User: The target is the Regulator of ribonuclease activity B domain-containing protein from Cellulomonas sp. WB94.

Target sequence: MEVGAVCPRLRPVDLESLVDQQRQKTAETWSVLLDHGLREGSPLDVETFFFADDEAAAVSLVEALAAEGTTATTESFQAKAGLFRKKTVWAVQADSALPVASLAVLADLTEAMVRQAARAGAVYDGWGAQIPES

Starting nanobody, numbered sequentially along the chain: QVKLQQSGGGLVQPGGSLRLSCAASESDRDFYLMGWYRQAPGNQRELVATILSDGNRLYADSVKGRFTISRDNAKNTVYLQMNNLEPGDTAVYYCNLESREDEEGDEDYWGQGTQVTVSS

The predicted pose of the binder on its target:
Amino acid sequence: MEVGAVCPRLRPVDLESLVDQQRQKTAETWSVLLDHGLREGSPLDVETFFFADDEAAAVSLVEALAAEGTTATTESFQAKAGLFRKKTVWAVQADSALPVASLAVLADLTEAMVRQAARAGAVYDGWGAQIPES
Amino acid sequence: QVKLQQSGGGLVQPGGSLRLSCAASESDRDFYLMGWYRQAPGNQRELVATILSDGNRLYADSVKGRFTISRDNAKNTVYLQMNNLEPGDTAVYYCNLESREDEEGDEDYWGQGTQVTVSS
């Protein structure tokens, strides 16, 4: 018997470890942004990415983000789940417009998004931004 | 010794799509950065997109919303999905993988380049 996988909620200790890890990874990404010409304090549009194994988790995440004023969308796709097997996965993308970019702001955003994913039973998959024209 | 093999590229009409790939062969290194650069004739090489091992992604403003970078860490492979291509995207595209295994500094590895041509 096979039931579609549901992303289990993280245990509290695992979540705090993930938050710490992702805040550190955001610091690394910030350094790359600075290396490519981002000026601290400038505006930055950030996209945050998530996956969910079921629609209810994806919808819950989109609704929770909307309740905090963050625009998010979801769409499904088929992903490889084994030899000649596919499963439906829901991608969620949240858009955050930061009027003033800083490491502190990005790290706090990262933490908030990691915690939102955990509450919804979704998987946090990083964030992206546009690099200034050189 | 790390060897990068690029694939993909070619000639497309405006509005078309291409997908580039770049794999590190026989490498046991962890690459903290994987990225794509491009160079048109007479210009300096410019960053197109880069992705970190955690999945954070950065894009040049000029490819806003049209290009998507991704990576498969198990295969040490980076991809660039290029949609809605424009004549200004015509260039040689190079992948770049960076490792921090050398405690004295970063090691850069570059692919051989692949031509992308968008007809006018």

All structures and binding effects here are computed rather than measured. What does the binder substitution L58Y do?

Model: It is expected to reduce affinity sharply. L58, in CDR2, rests against the target's T29, V32, L33, A129 and I131. With tyrosine, no reliable binding pose emerges, perhaps because the ring is too bulky for this largely hydrophobic patch.

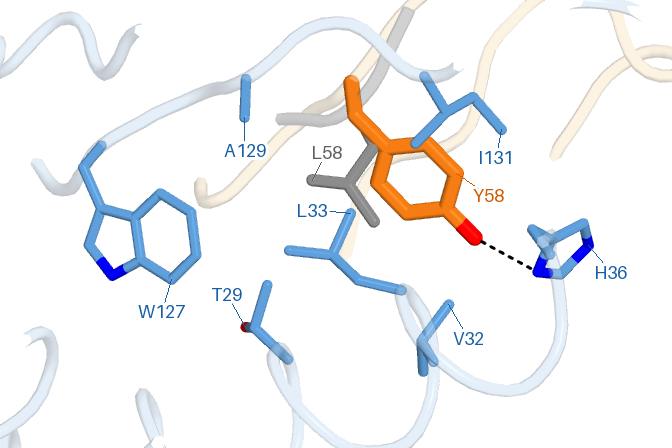
L58Y near target T29, V32, L33 and I131, with the old side chain gray, the new one orange and target residues blue. Throughout, dashed lines are the polar contacts of just the one model drawn; only those that persist from model to model count as bonds in the text.

User: What about Y59S?

Model: The modelled interaction gets stronger, making this the best design so far. Serine keeps this CDR2 position's backbone hydrogen bonds to target A129 and I131 and adds a hydrogen bond to Q130, a likely source of the gain.

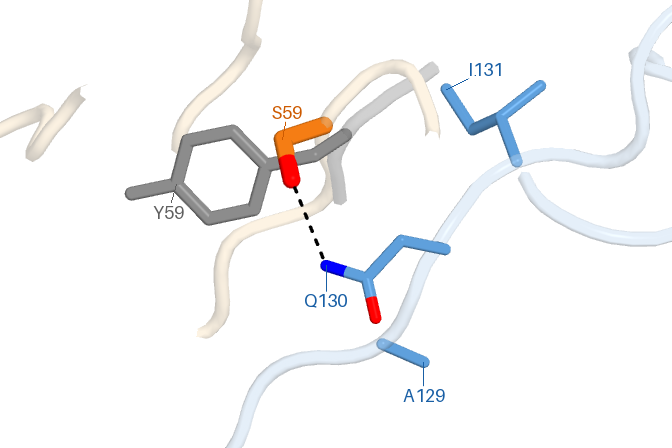
Y59S beside target A129, Q130 and I131.

User: And R57N on top of that?

Model: It is predicted to be harmful, so R57 stays in CDR2. Asparagine preserves the backbone pairing with target W127 and A129, but loses arginine's packing against F49 and its salt bridge and hydrogen bond with D125. Reach and positive charge both seem useful.

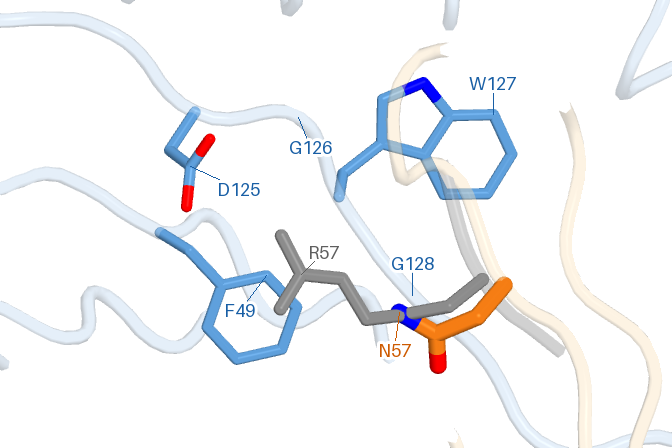
R57N with target F49, D125 and W127.

User: How do R57I, L58V and S59Y fare together?

Model: The modelled interaction gets much weaker, with no dependable pose. The variant removes the side chains that bond to target D125 and Q130 and shortens the one against the hydrophobic patch, but their effects cannot be separated.

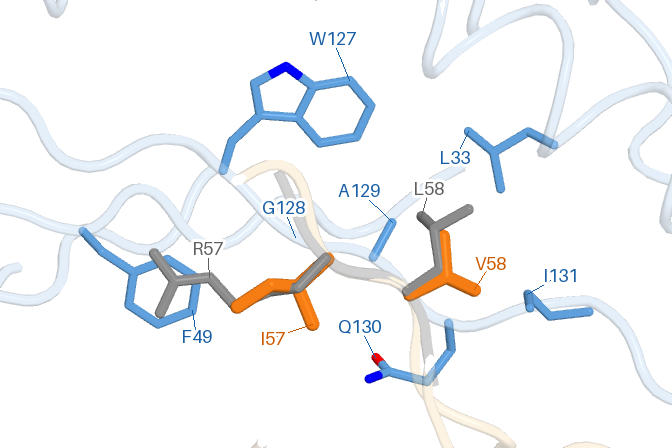
L58V and R57I laid onto the earlier pose, near target L33, F49 and I131.

User: What happens with D28I, G55T and S59Y?

Model: Expected affinity hardly changes, and none is kept. Binder position 28, in CDR1, has no stable target contact either way, and T55 only grazes the surface. Y59 loses the bond to target Q130. New contacts may compensate: binder Y32 meets target E28 and V32, while binder D54 trades packing for a salt bridge with target K25.

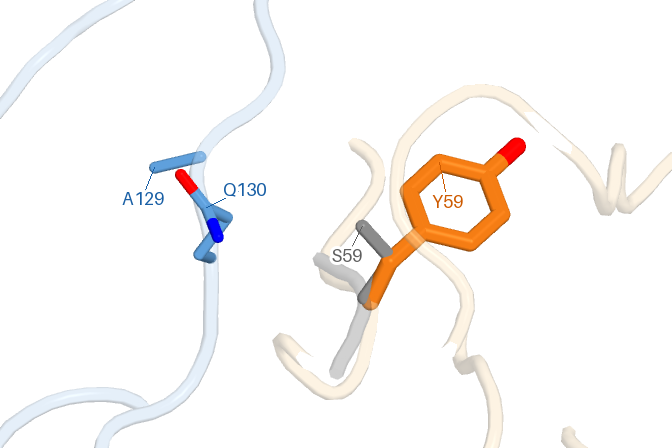
S59Y beside target A129 and Q130.

User: And G55K, R57Y and L58E?

Model: This set is predicted to be very harmful, and no convincing complex forms. Plausibly, glutamate puts a charge against the hydrophobic patch while tyrosine forfeits the salt bridge to target D125, though no substitution is isolated.

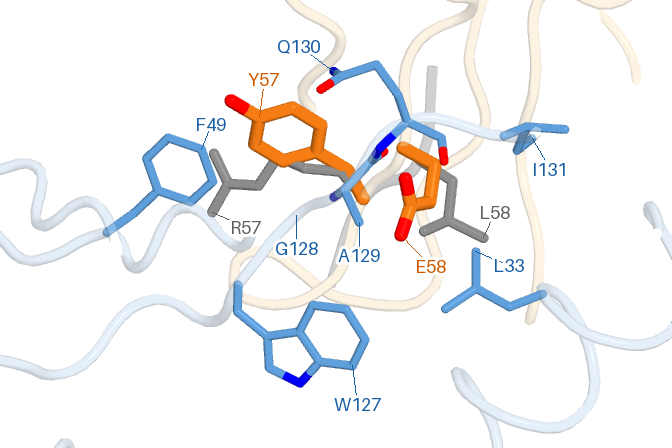
L58E and R57Y laid onto the earlier pose, near target L33, F49 and I131.

User: What about S53D with L58I?

Model: The pair is expected to enhance affinity, and both join S59 in the best design so far. In CDR2, S53 only brushes target K25, whereas aspartate forms a salt bridge with it. I58 keeps leucine's target contacts except A129. Framework D61 also gains a backbone bond to target I131, and binder S62 meets target E133. The salt bridge is an appealing explanation, but either substitution could contribute.

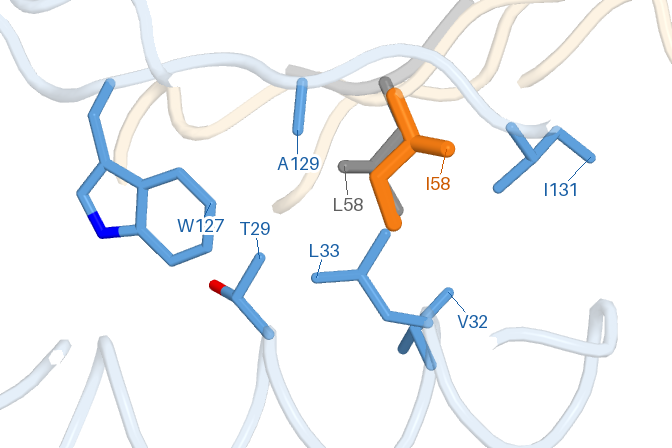
L58I among target T29, V32, L33 and I131.

User: How about D54E and N56T?

Model: Predicted affinity falls steeply, leaving no trustworthy pose. In CDR2, D54 lies against target K25, while N56 packs against and hydrogen-bonds to target T29 and W127. Threonine may be unable to reproduce that network, although the longer E54 could also interfere.

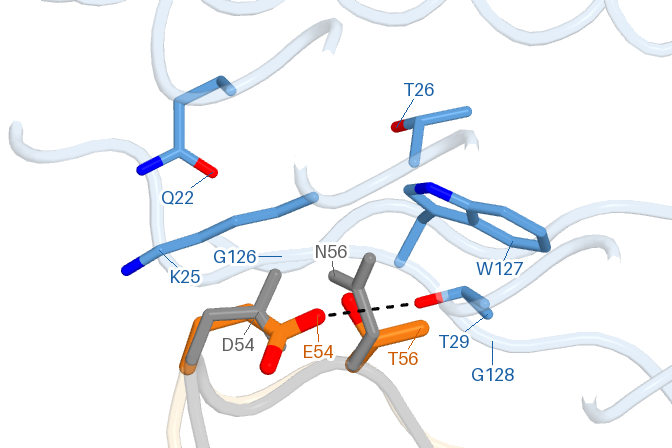
N56T and D54E near target K25, T29 and W127.

User: What do N56F, R57V and S59Y do?

Model: They greatly weaken the modelled interaction, and the binder cannot be placed with confidence. Losing the side chains that bond to target T29, D125 and Q130 all at once is a probable cause.

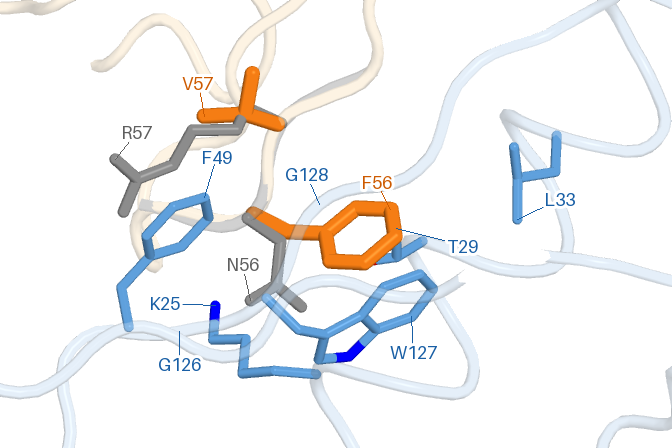
N56F and R57V laid onto the earlier pose, near target T29, F49 and W127.

User: And I58L with S59Y?

Model: These reversions are expected to reduce affinity. Leucine regains contact with target A129, but tyrosine loses the Q130 hydrogen bond. That fits the earlier preference for serine without settling whether leucine or isoleucine is better.

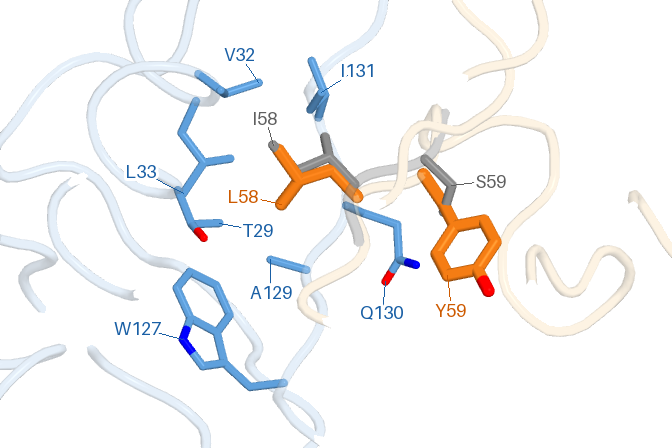
I58L and S59Y with target V32, L33, A129 and Q130.

User: What about D28I, F31P and D54N?

Model: Together they are predicted to be helpful, and all three enter the best design so far. N54 still rests against target K25, and its amide adds a hydrogen bond to Q22. Neither CDR1 position touches the target steadily before or after, so contacts cannot explain any share they have in the gain.

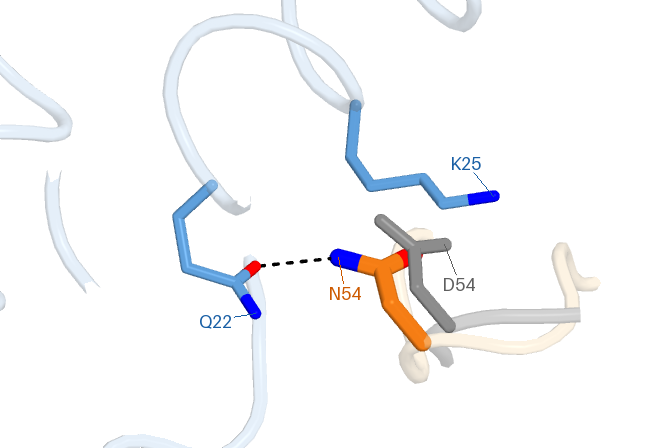
D54N beside target Q22 and K25.

User: How do N54L and S59Y fare?

Model: The modelled interaction gets weaker. L54 packs against target Q21 and K25 but loses the Q22 bond, and Y59 gives up the one to Q130. Binder D61 also loses its backbone bond to target I131. Extra packing apparently cannot replace these polar contacts.

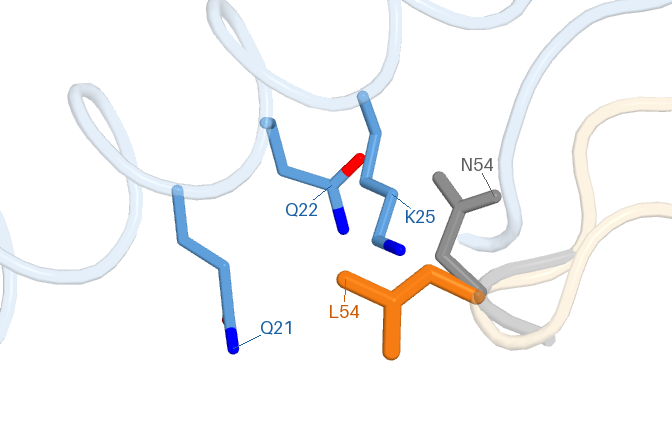
N54L with target Q21, Q22 and K25.

User: And N54Q with I58W?

Model: A large loss of affinity is expected. The binder shifts, Q54 loses hold of target Q22 and K25, and W58 touches target V32, L33 and I131 but no longer T29. Framework L47 also leaves target H36. As with tyrosine, bulk at 58 may be responsible.

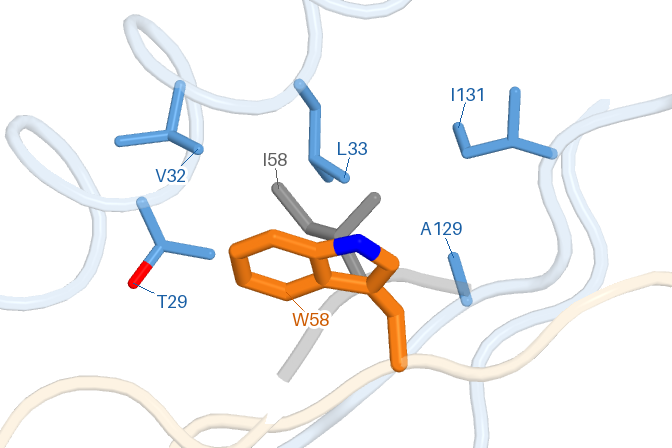
I58W among target T29, V32, L33 and I131.

User: What does R100K do?

Model: It is predicted to be harmless but no improvement, so R100 stays. This CDR3 arginine forms a salt bridge with target E28 while sitting near the like-charged K25. Lysine does neither, so the lost attraction and relieved repulsion may cancel.

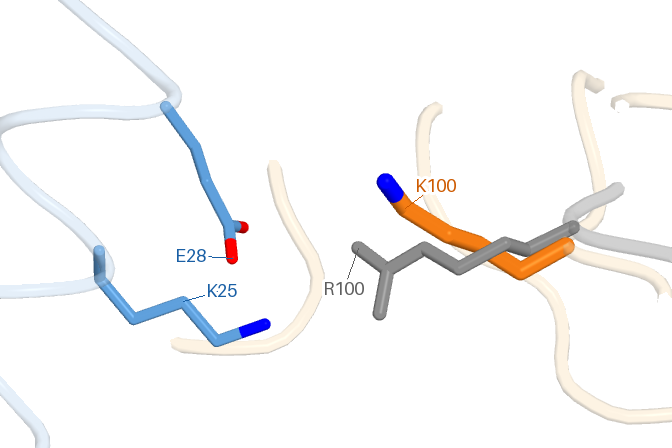
R100K with target K25 and E28.

User: And I58R?

Model: Modelled binding becomes far weaker, without a credible pose. Isoleucine sits against target T29, V32 and L33, a mostly nonpolar helix face that probably accommodates a long, charged side chain poorly.

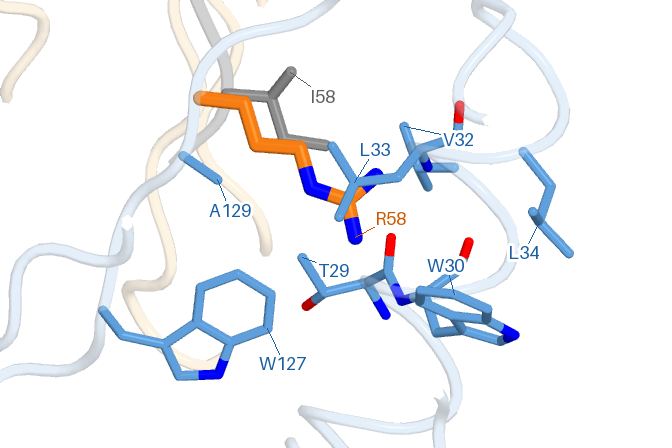
I58R laid onto the earlier pose, near target T29, V32 and L33.

User: What about Y32N, S59L and R100K?

Model: This variant is expected to reduce affinity greatly. Y32, in CDR1, packs against and hydrogen-bonds to target E28, whereas N32 makes no lasting contact. L59 keeps its backbone bonds but loses target Q130, and K100 merely skims target D35. Since R100K alone is neutral, the other substitutions, or losing both grips on E28 together, probably matter more.

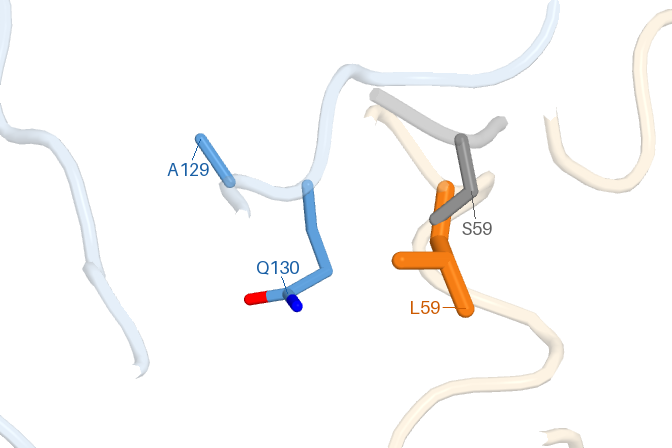
S59L beside target A129 and Q130.

User: How do N54D and G55S fare?

Model: Predicted affinity stays about level, and neither is adopted. Binder position 54 loses its hydrogen bond to target Q22, but neighboring S55 makes one instead, which may compensate. Among other small rearrangements, binder D30 gains a salt bridge to target K25, and binder Y32 stops packing against target E28.

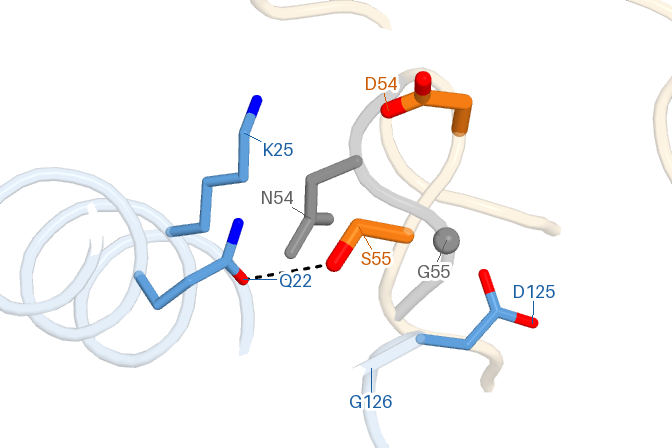
G55S and N54D near target Q22, K25 and D125.

User: And G55S alone?

Model: The modelled interaction is essentially unchanged, so G55 stays. Glycine lightly touches target D125, G126 and W127. Serine settles against D125, and binder L33 gains contact with target V32, with no evident benefit.

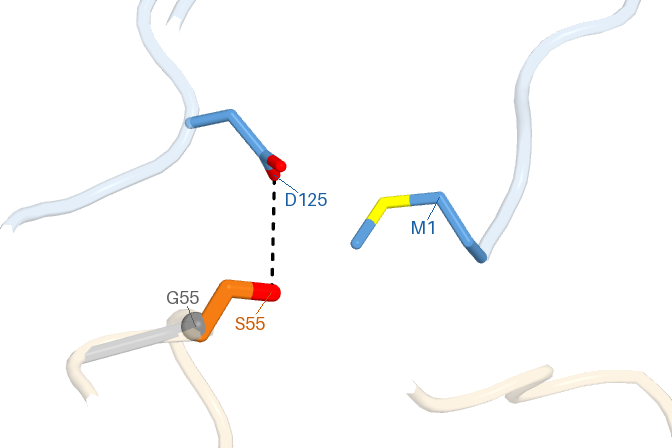
G55S with target M1 and D125.

User: Which design comes out best, and what does this target want?

Model: The best carries D28I, F31P, S53D, D54N, L58I and Y59S. It is predicted to bind far better than the starting nanobody, with a confidently modelled interface.

Its sequence: QVKLQQSGGGLVQPGGSLRLSCAASESIRDPYLMGWYRQAPGNQRELVATILDNGNRISADSVKGRFTISRDNAKNTVYLQMNNLEPGDTAVYYCNLESREDEEGDEDYWGQGTQVTVSS

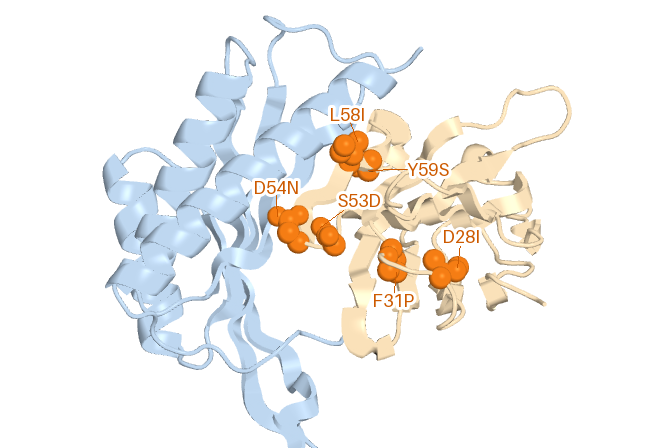
The whole final complex, with the target pale blue, the binder pale orange and side chains that differ from the start as orange spheres.

The predictions favor an interface carried by CDR2, whose backbone at 57 and 59 pairs with the target strand at W127, A129 and I131. They favor arginine at 57 to reach target F49 and D125, a medium aliphatic residue at 58 against the helix, and serine at 59 for target Q130.

With less certainty, because these positions change only in combinations, they favor aspartate at 53 for target K25, a hydrogen-bonding side chain at 54 or 55 for target Q22, asparagine at 56 for target T29 and W127, and tyrosine at 32 for target E28. Binder positions 55 and 100 tolerate modest changes. The predictions argue against aromatic or charged residues at 58, and against trading CDR2's polar contacts for hydrophobic bulk.